# Nanobody mutations at the interface with a DUF3143 protein

The target is a DUF3143 domain-containing protein from Synechococcales, and the sequence used may represent one domain of it.

Target sequence: MTFSGSLEELSALVQQLGLPCHWEHKGAFELCVFDDGVSNLKLNWWPETGALRLVGDPEQRVDVERRLAELLAG

Starting nanobody (VHH) sequence: QVQLQESGGGLVQAGGSLRLSCAASGITISTHSMAWYRQTPGKQRERIAIIWSDGGTLYVDSVKGRFTISRDDAKNTMYLQMNSLIPEDTAVYYCNLIVISGGITEHFWGRGTQVTVSS

Computed backbone of the complex, before any changes:
Amino acid sequence: MTFSGSLEELSALVQQLGLPCHWEHKGAFELCVFDDGVSNLKLNWWPETGALRLVGDPEQRVDVERRLAELLAG
Amino acid sequence: QVQLQESGGGLVQAGGSLRLSCAASGITISTHSMAWYRQTPGKQRERIAIIWSDGGTLYVDSVKGRFTISRDDAKNTMYLQMNSLIPEDTAVYYCNLIVISGGITEHFWGRGTQVTVSS
Repeated sequence: MTFSGSLEELSALVQQLGLPCHWEHKGAFELCVFDDGVSNLKLNWWPETGALRLVGDPEQRVDVERRLAELLAG
Repeated sequence: QVQLQESGGGLVQAGGSLRLSCAASGITISTHSMAWYRQTPGKQRERIAIIWSDGGTLYVDSVKGRFTISRDDAKNTMYLQMNSLIPEDTAVYYCNLIVISGGITEHFWGRGTQVTVSS
């Protein structure tokens, strides 16, 4: 998955997942930490390449990745 | 003023079913996402299901195949059909409305409804 744009634009798309989260700056990438009480998901974004990587619980990750891909396409 | 009112909770034997409703007032739900959370004493609320405005859904694994989230936008109401209940489903269930406006996300919550599953 990739995203080309600003952190503000990416954050607006991620908000449409409806999962509580917050962003942290990690030098080379931006990190969204989800806090829905169950998923333990994190989203990494590398602004220079546009790379997006969702990590965490495989069962939740697959479903959330599918929805995020839909939001990115639309 | 946005208000969410849950109903349909109660006491049920293991293996039984309940249907929870969340009626919204002060806002039209049709363009917004909604979710069900549940909470047991001493733990944080956990999201168990989301329904997006386009009808897409997400479930946690512990309820997949047993619970169904749905919405009736004409009645401004969200539902949770809970089948094959087990004692571990005992919790307070909260309705959540997710409103995104101007880059800001607001979460609205109901007061909760108790579900108790006895063995």

The site on the target comprises the helix carrying Gln15, Gln16 and Leu17, the adjoining Gly18–Pro20 loop, a loop around Asp36, and a helical surface running from Glu59 to Arg67. The nanobody meets it with CDR2, CDR3 and part of its framework. Numbering is sequential along each chain and follows no antibody scheme.

All structures and binding changes described here are computational predictions, not experimental observations. Every mutation is in the binder, and each candidate is compared with the baseline, the best design up to that point.

## L58I

Leu58 in CDR2 packs against target Asp63 and Val64. With isoleucine there, the candidate ranks worse. Ile58 keeps the Asp63 contact but loses Val64, probably because branching closer to the backbone shortens its reach.

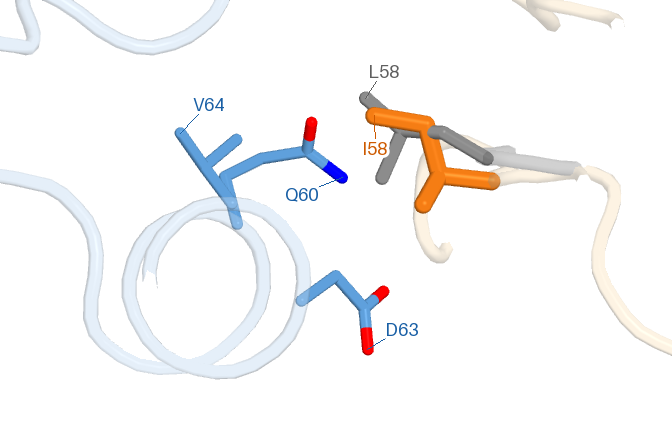
L58I is shown near target Gln60, Asp63 and Val64, with the old side chain gray, the new one orange and target residues blue. The close-ups each come from a single predicted structure, whose polar contacts are dashed; only those that persist from model to model count as bonds in the text.

## S33H, I50Y and D54Y

Ser33 in CDR1 has no persistent target contact. In CDR2, Ile50 rests on target Gly18 and Leu19, and Asp54 forms a salt bridge with target Arg67. The combination is computed to be strongly unfavorable and yields no reliable pose. Larger rings may crowd the interface, and tyrosine cannot replace the charge of Asp54.

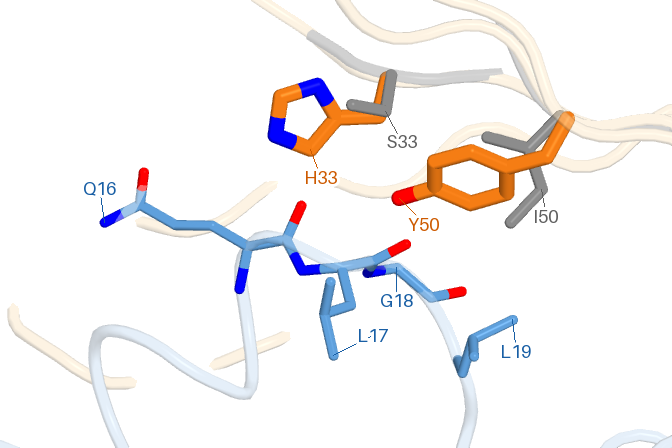
I50Y and S33H are overlaid on the baseline pose beside target Gln16 to Leu19.

## D54E, L58I and I100V

Asp54 pairs with target Arg67, Leu58 touches target Asp63 and Val64, and Ile100 in CDR3 packs on target Gln15 and Gln16. This candidate ranks far worse, and its placement is uncertain. Each substitution preserves chemical character, so shape may matter, although no one mutation can be blamed.

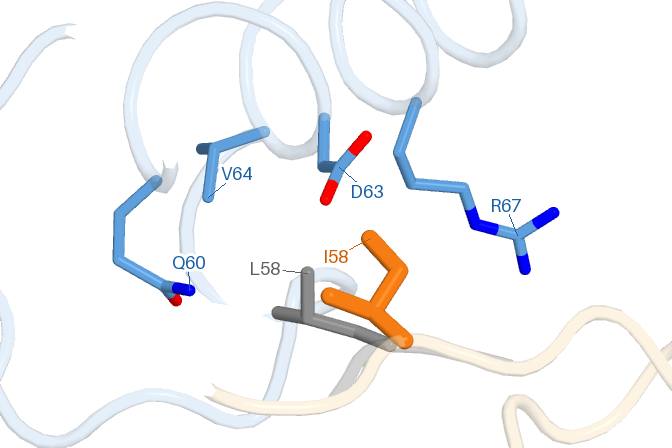
L58I is overlaid on the baseline pose near target Gln60, Asp63, Val64 and Arg67.

## L58K and Y59R

Leu58 lies against target Asp63 and Val64, while the backbone of neighboring Tyr59 hydrogen-bonds to target Gln60. Binding is predicted to be much weaker, with no dependable pose. Although acidic target residues lie nearby, positive charge apparently does not compensate for replacing these side chains.

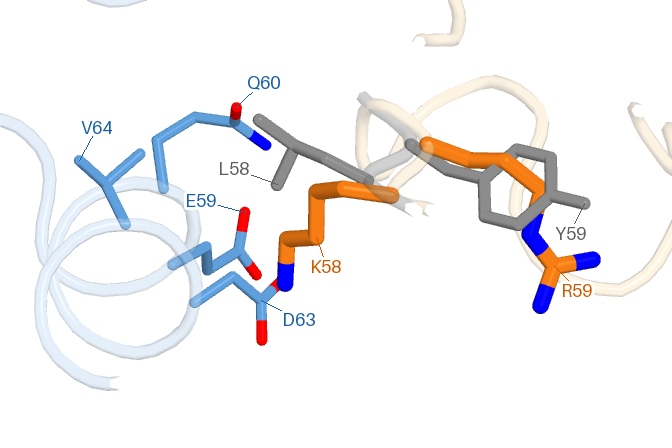
L58K and Y59R are overlaid on the baseline pose near target Glu59, Gln60, Asp63 and Val64.

## I104L and H107R

In CDR3, Ile104 only grazes target Gln15, and His107 packs on target Pro20. The pair is predicted to be strongly deleterious, and the complex is poorly defined. A flexible arginine may suit the proline surface less than a ring does, but I104L could also contribute.

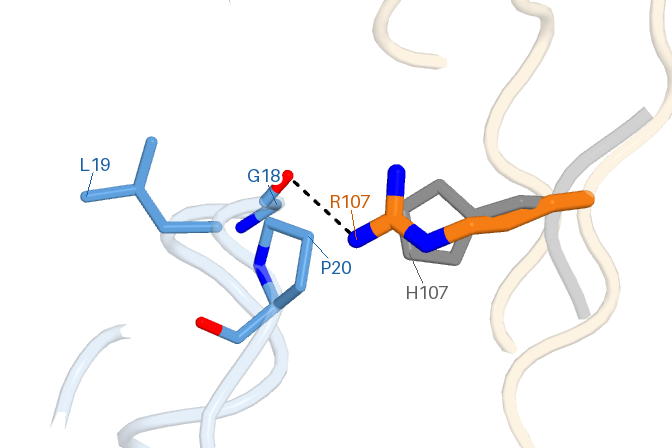
H107R is shown beside target Gly18, Leu19 and Pro20.

## W52Y and D54Q

Trp52 in CDR2 hydrogen-bonds to the backbone of target Leu17 and packs against target Arg67, the partner of Asp54. The candidate ranks much worse and has no reliable binding mode. Removing both the indole ring and the negative charge plausibly weakens the hold on Arg67.

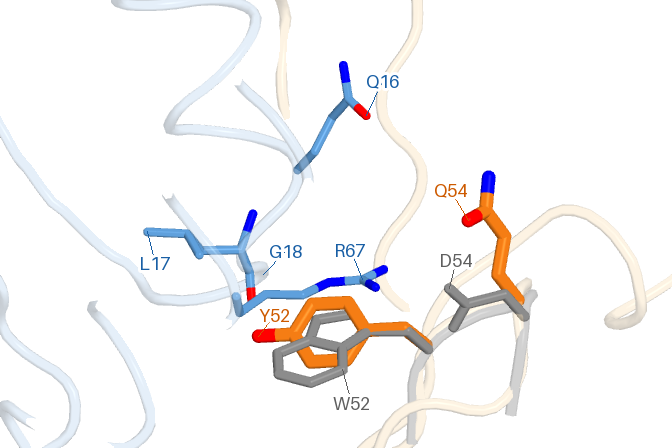
W52Y and D54Q are overlaid on the baseline pose near target Gln16, Leu17, Gly18 and Arg67.

## I100G and G102R

Ile100 covers target Gln15 and Gln16, whereas Gly102 makes no lasting contact. These mutations are computed to be highly unfavorable, leaving the pose unresolved. Glycine offers no side chain for packing, and arginine at 102 may alter the CDR3 turn.

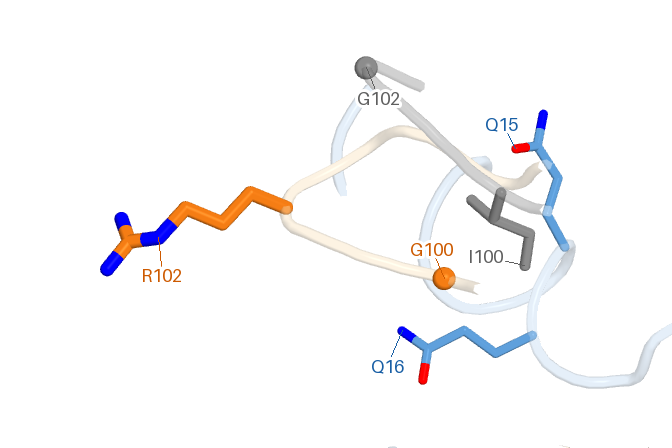
I100G and G102R are shown with target Gln15 and Gln16.

## I100F, G103V and T105I

All three CDR3 residues meet target Gln15: Ile100 by packing, Gly103 through a backbone hydrogen bond and Thr105 through another hydrogen bond. The candidate is predicted to bind far more weakly and cannot be placed with confidence. Added nonpolar bulk and the loss of the threonine hydroxyl probably suit this polar patch poorly.

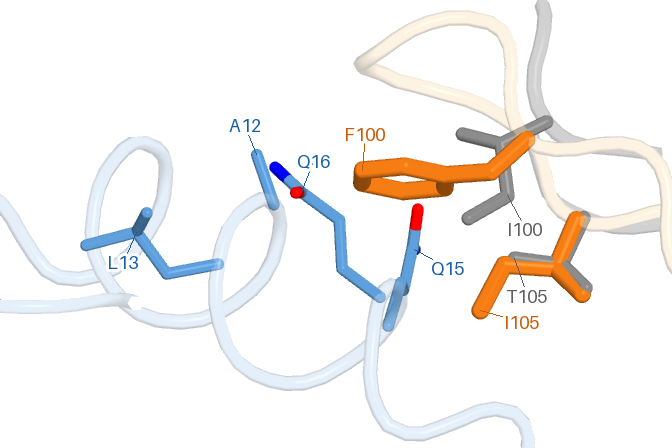
I100F and T105I are overlaid on the baseline pose near target Ala12, Leu13, Gln15 and Gln16.

## L58H, I100N and G103D

Leu58 contacts target Asp63 and Val64, Ile100 contacts target Gln15 and Gln16, and the Gly103 backbone bonds to Gln15. This set ranks worse, and the nanobody adopts a different pose. His58 now packs on target Gln15 and Gln16 and hydrogen-bonds to the Gln15 backbone, Asn100 bonds to target Glu70, and Asp103 has no stable partner. The new contacts seem not to repay those lost.

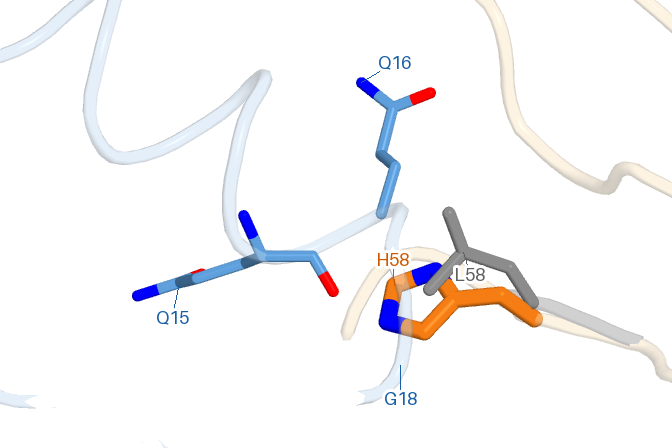
L58H is shown near target Gln15, Gln16 and Gly18, with the baseline binder overlaid on the candidate's pose.

## L58I and T105Q

Leu58 packs on target Asp63 and Val64, and Thr105 hydrogen-bonds to target Gln15. The candidate ranks better and becomes the baseline, carrying both mutations forward.

Ile58 again touches only Asp63. Gln105 keeps a hydrogen bond to target Gln15, adds bonds to the backbone of target Gln15 and Leu19, and packs on Gln15 and Gly18. Elsewhere, binder Lys64 gains a salt bridge with target Glu59, and Gly103 loses its bond to Gln15. Because L58I alone ranks worse, T105Q is the likely source of the gain: its longer side chain can reach the target backbone with an amide that both donates and accepts hydrogen bonds.

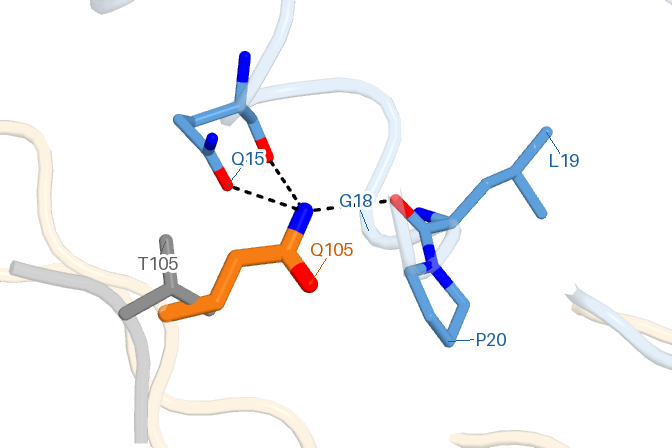
T105Q is shown with target Gln15, Gly18, Leu19 and Pro20.

## W52E, Y59L and I100Y

Trp52 engages target Leu17 and Arg67, the Tyr59 backbone bonds to target Gln60, and Ile100 packs on target Gln15 and Gln16. The predicted effect is strongly deleterious, and no convincing pose emerges. Glutamate lacks the indole's broad surface and hydrogen-bond donor, while tyrosine may be too large at 100.

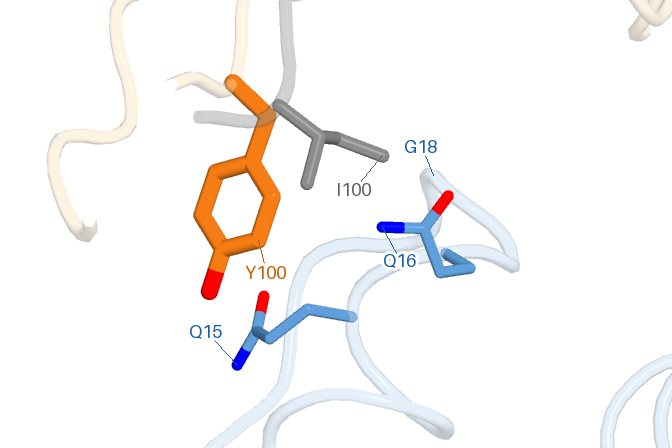
I100Y is overlaid on the baseline pose near target Gln15, Gln16 and Gly18.

## D54L and Y59F

Asp54 pairs with target Arg67 but also lies near the like charge of target Glu70. Tyr59 bonds to target Gln60 through its backbone. The candidate ranks far worse, with an uncertain pose. Losing the salt bridge may outweigh any relief of repulsion, although the tyrosine hydroxyl is removed as well.

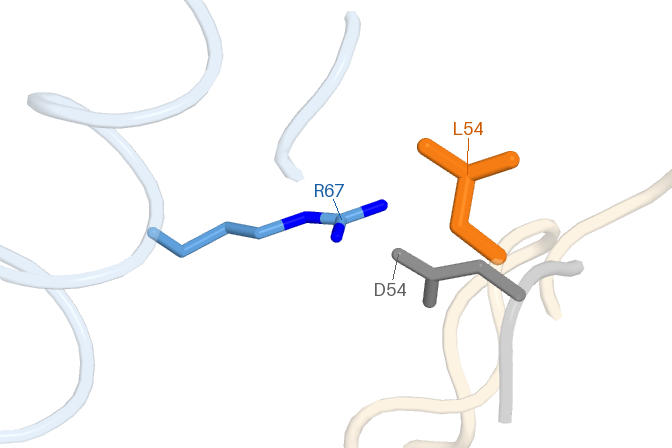
D54L is overlaid on the baseline pose beside target Arg67.

## I50V and Q105L

In this baseline, Ile50 packs on target Gly18, and Gln105 hydrogen-bonds to target Gln15 and Leu19. Much weaker binding is predicted, without a trustworthy pose. The leucine side chain cannot form hydrogen bonds, and the smaller valine may loosen packing on the loop.

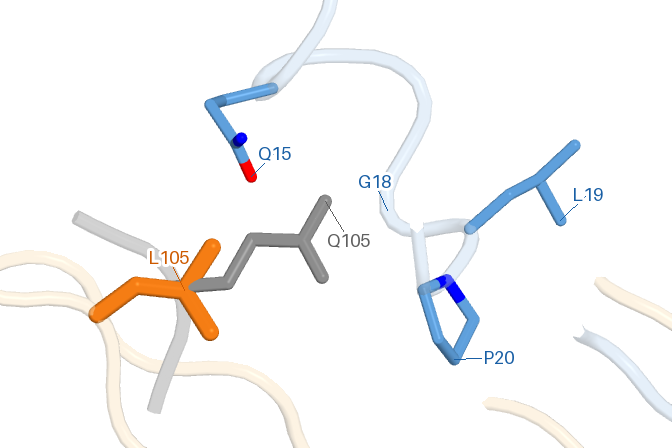
Q105L is overlaid on the baseline pose near target Gln15, Gly18, Leu19 and Pro20.

## Q105S

Gln105 bridges target Gln15 and the Leu19 backbone while packing on Gly18. Serine is computed to be strongly unfavorable here, and the pose is no longer well defined. It is polar but probably too short to span these partners.

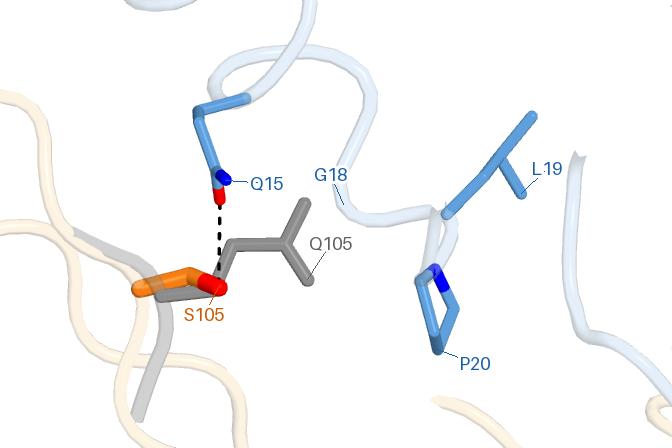
Q105S is shown with target Gln15, Gly18, Leu19 and Pro20.

## S30R, S53K and I100P

Ser30 in CDR1 and Ser53 in CDR2 have no consistent target contacts, while Ile100 packs on target Gln15 and Gln16. The combination is predicted to be beneficial, and all three mutations enter the baseline.

Arg30 and Lys53 also lack steady partners, and Pro100 only brushes Gln15. Binder Tyr37 gains packing on target Asp36, Ile50 shifts from target Gly18 to Leu19, and binder Glu46 loses target Gly37 and Val38. These contacts do not explain the gain. Added positive charge might complement the acidic target, but no mutation's contribution is isolated.

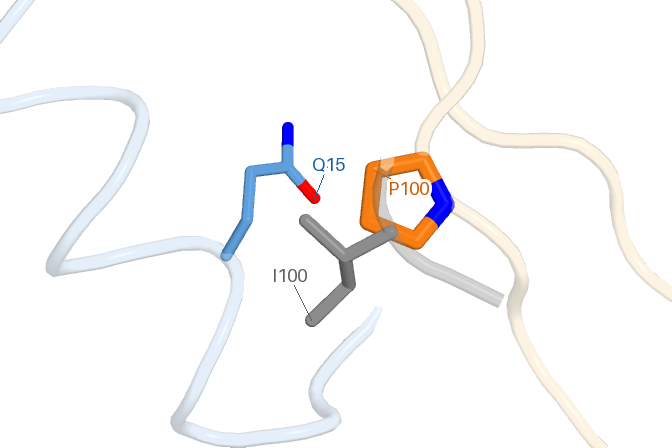
I100P is shown near target Gln15, with the previous binder overlaid on the candidate's pose.

## Q105T

Gln105 packs on and hydrogen-bonds to target Gln15, and also bonds to the target Leu19 backbone. Restoring threonine ranks far worse. Thr105 retains the Gln15 contacts but not the Leu19 bond, which suggests that reach to the loop backbone matters. New contacts from binder Glu46 to target Gly37 and from Trp52 to the target Gln16 backbone do not offset the loss.

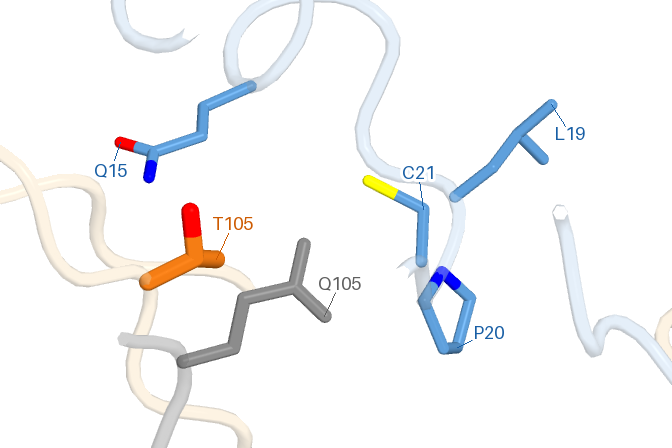
Q105T is shown with target Gln15, Leu19, Pro20 and Cys21.

## P100V

Pro100 makes only marginal contact with target Gln15. With valine, the nanobody is predicted to bind more tightly, and this candidate becomes the baseline. Val100 packs on target Gln15 and Gln16, while Gln105 shifts its packing from Gln15 to Gly18. A compact branched side chain appears to restore contact with the helix. Valine also appears in the low-ranking candidate with D54E and L58I, so its effect there cannot be read from that combination.

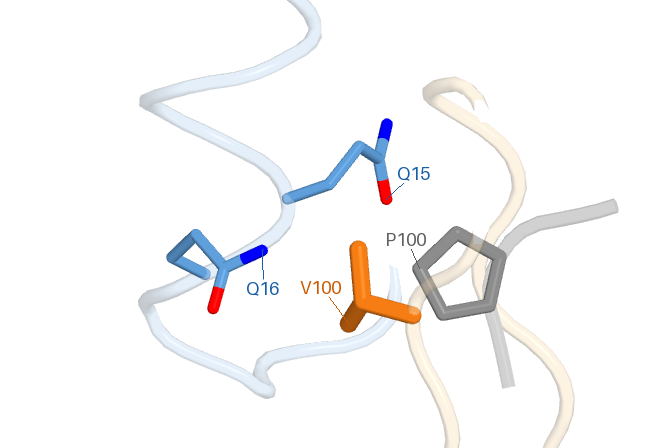
P100V is shown with target Gln15 and Gln16.

## The final design

The best design carries S30R, S53K, L58I, I100V and T105Q. It ranks far better than the starting nanobody, and its interface is predicted with confidence.

Final sequence: QVQLQESGGGLVQAGGSLRLSCAASGITIRTHSMAWYRQTPGKQRERIAIIWKDGGTIYVDSVKGRFTISRDDAKNTMYLQMNSLIPEDTAVYYCNLIVVSGGIQEHFWGRGTQVTVSS

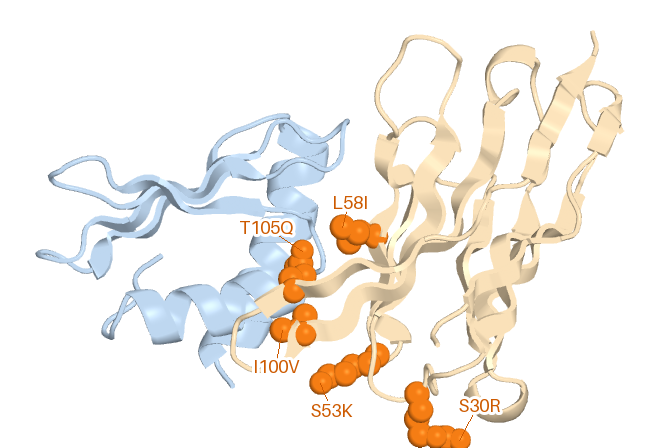
The whole final complex is shown with the target pale blue, the binder pale orange and side chains that differ from the start as orange spheres.

## What the target wants from a binder

The predictions most clearly favor glutamine at binder position 105, a polar side chain long enough to link target Gln15 with the Leu19 backbone. Serine and threonine rank far below it. At position 100, valine is favored over proline for packing on target Gln15 and Gln16, and candidates with glycine or aromatic residues there fare poorly.

The favored CDR2 keeps Trp52 and Asp54 against target Arg67, with aliphatic side chains at 50 and 58 and tyrosine at 59. Ile58 is carried along, although leucine ranks better when compared directly. His107 remains on target Pro20. Apart from position 58, these preferences rest on combined mutations and are less certain, as is the value of Arg30 and Lys53.

In the framework, binder Arg47 forms a salt bridge with target Asp36, and binder Lys64 forms one with target Asp63; neither position is varied. Overall, the predictions favor preserving these charge pairs and the backbone hydrogen bonds, while avoiding added bulk near Gln15–Leu19 and short or nonpolar side chains at 105.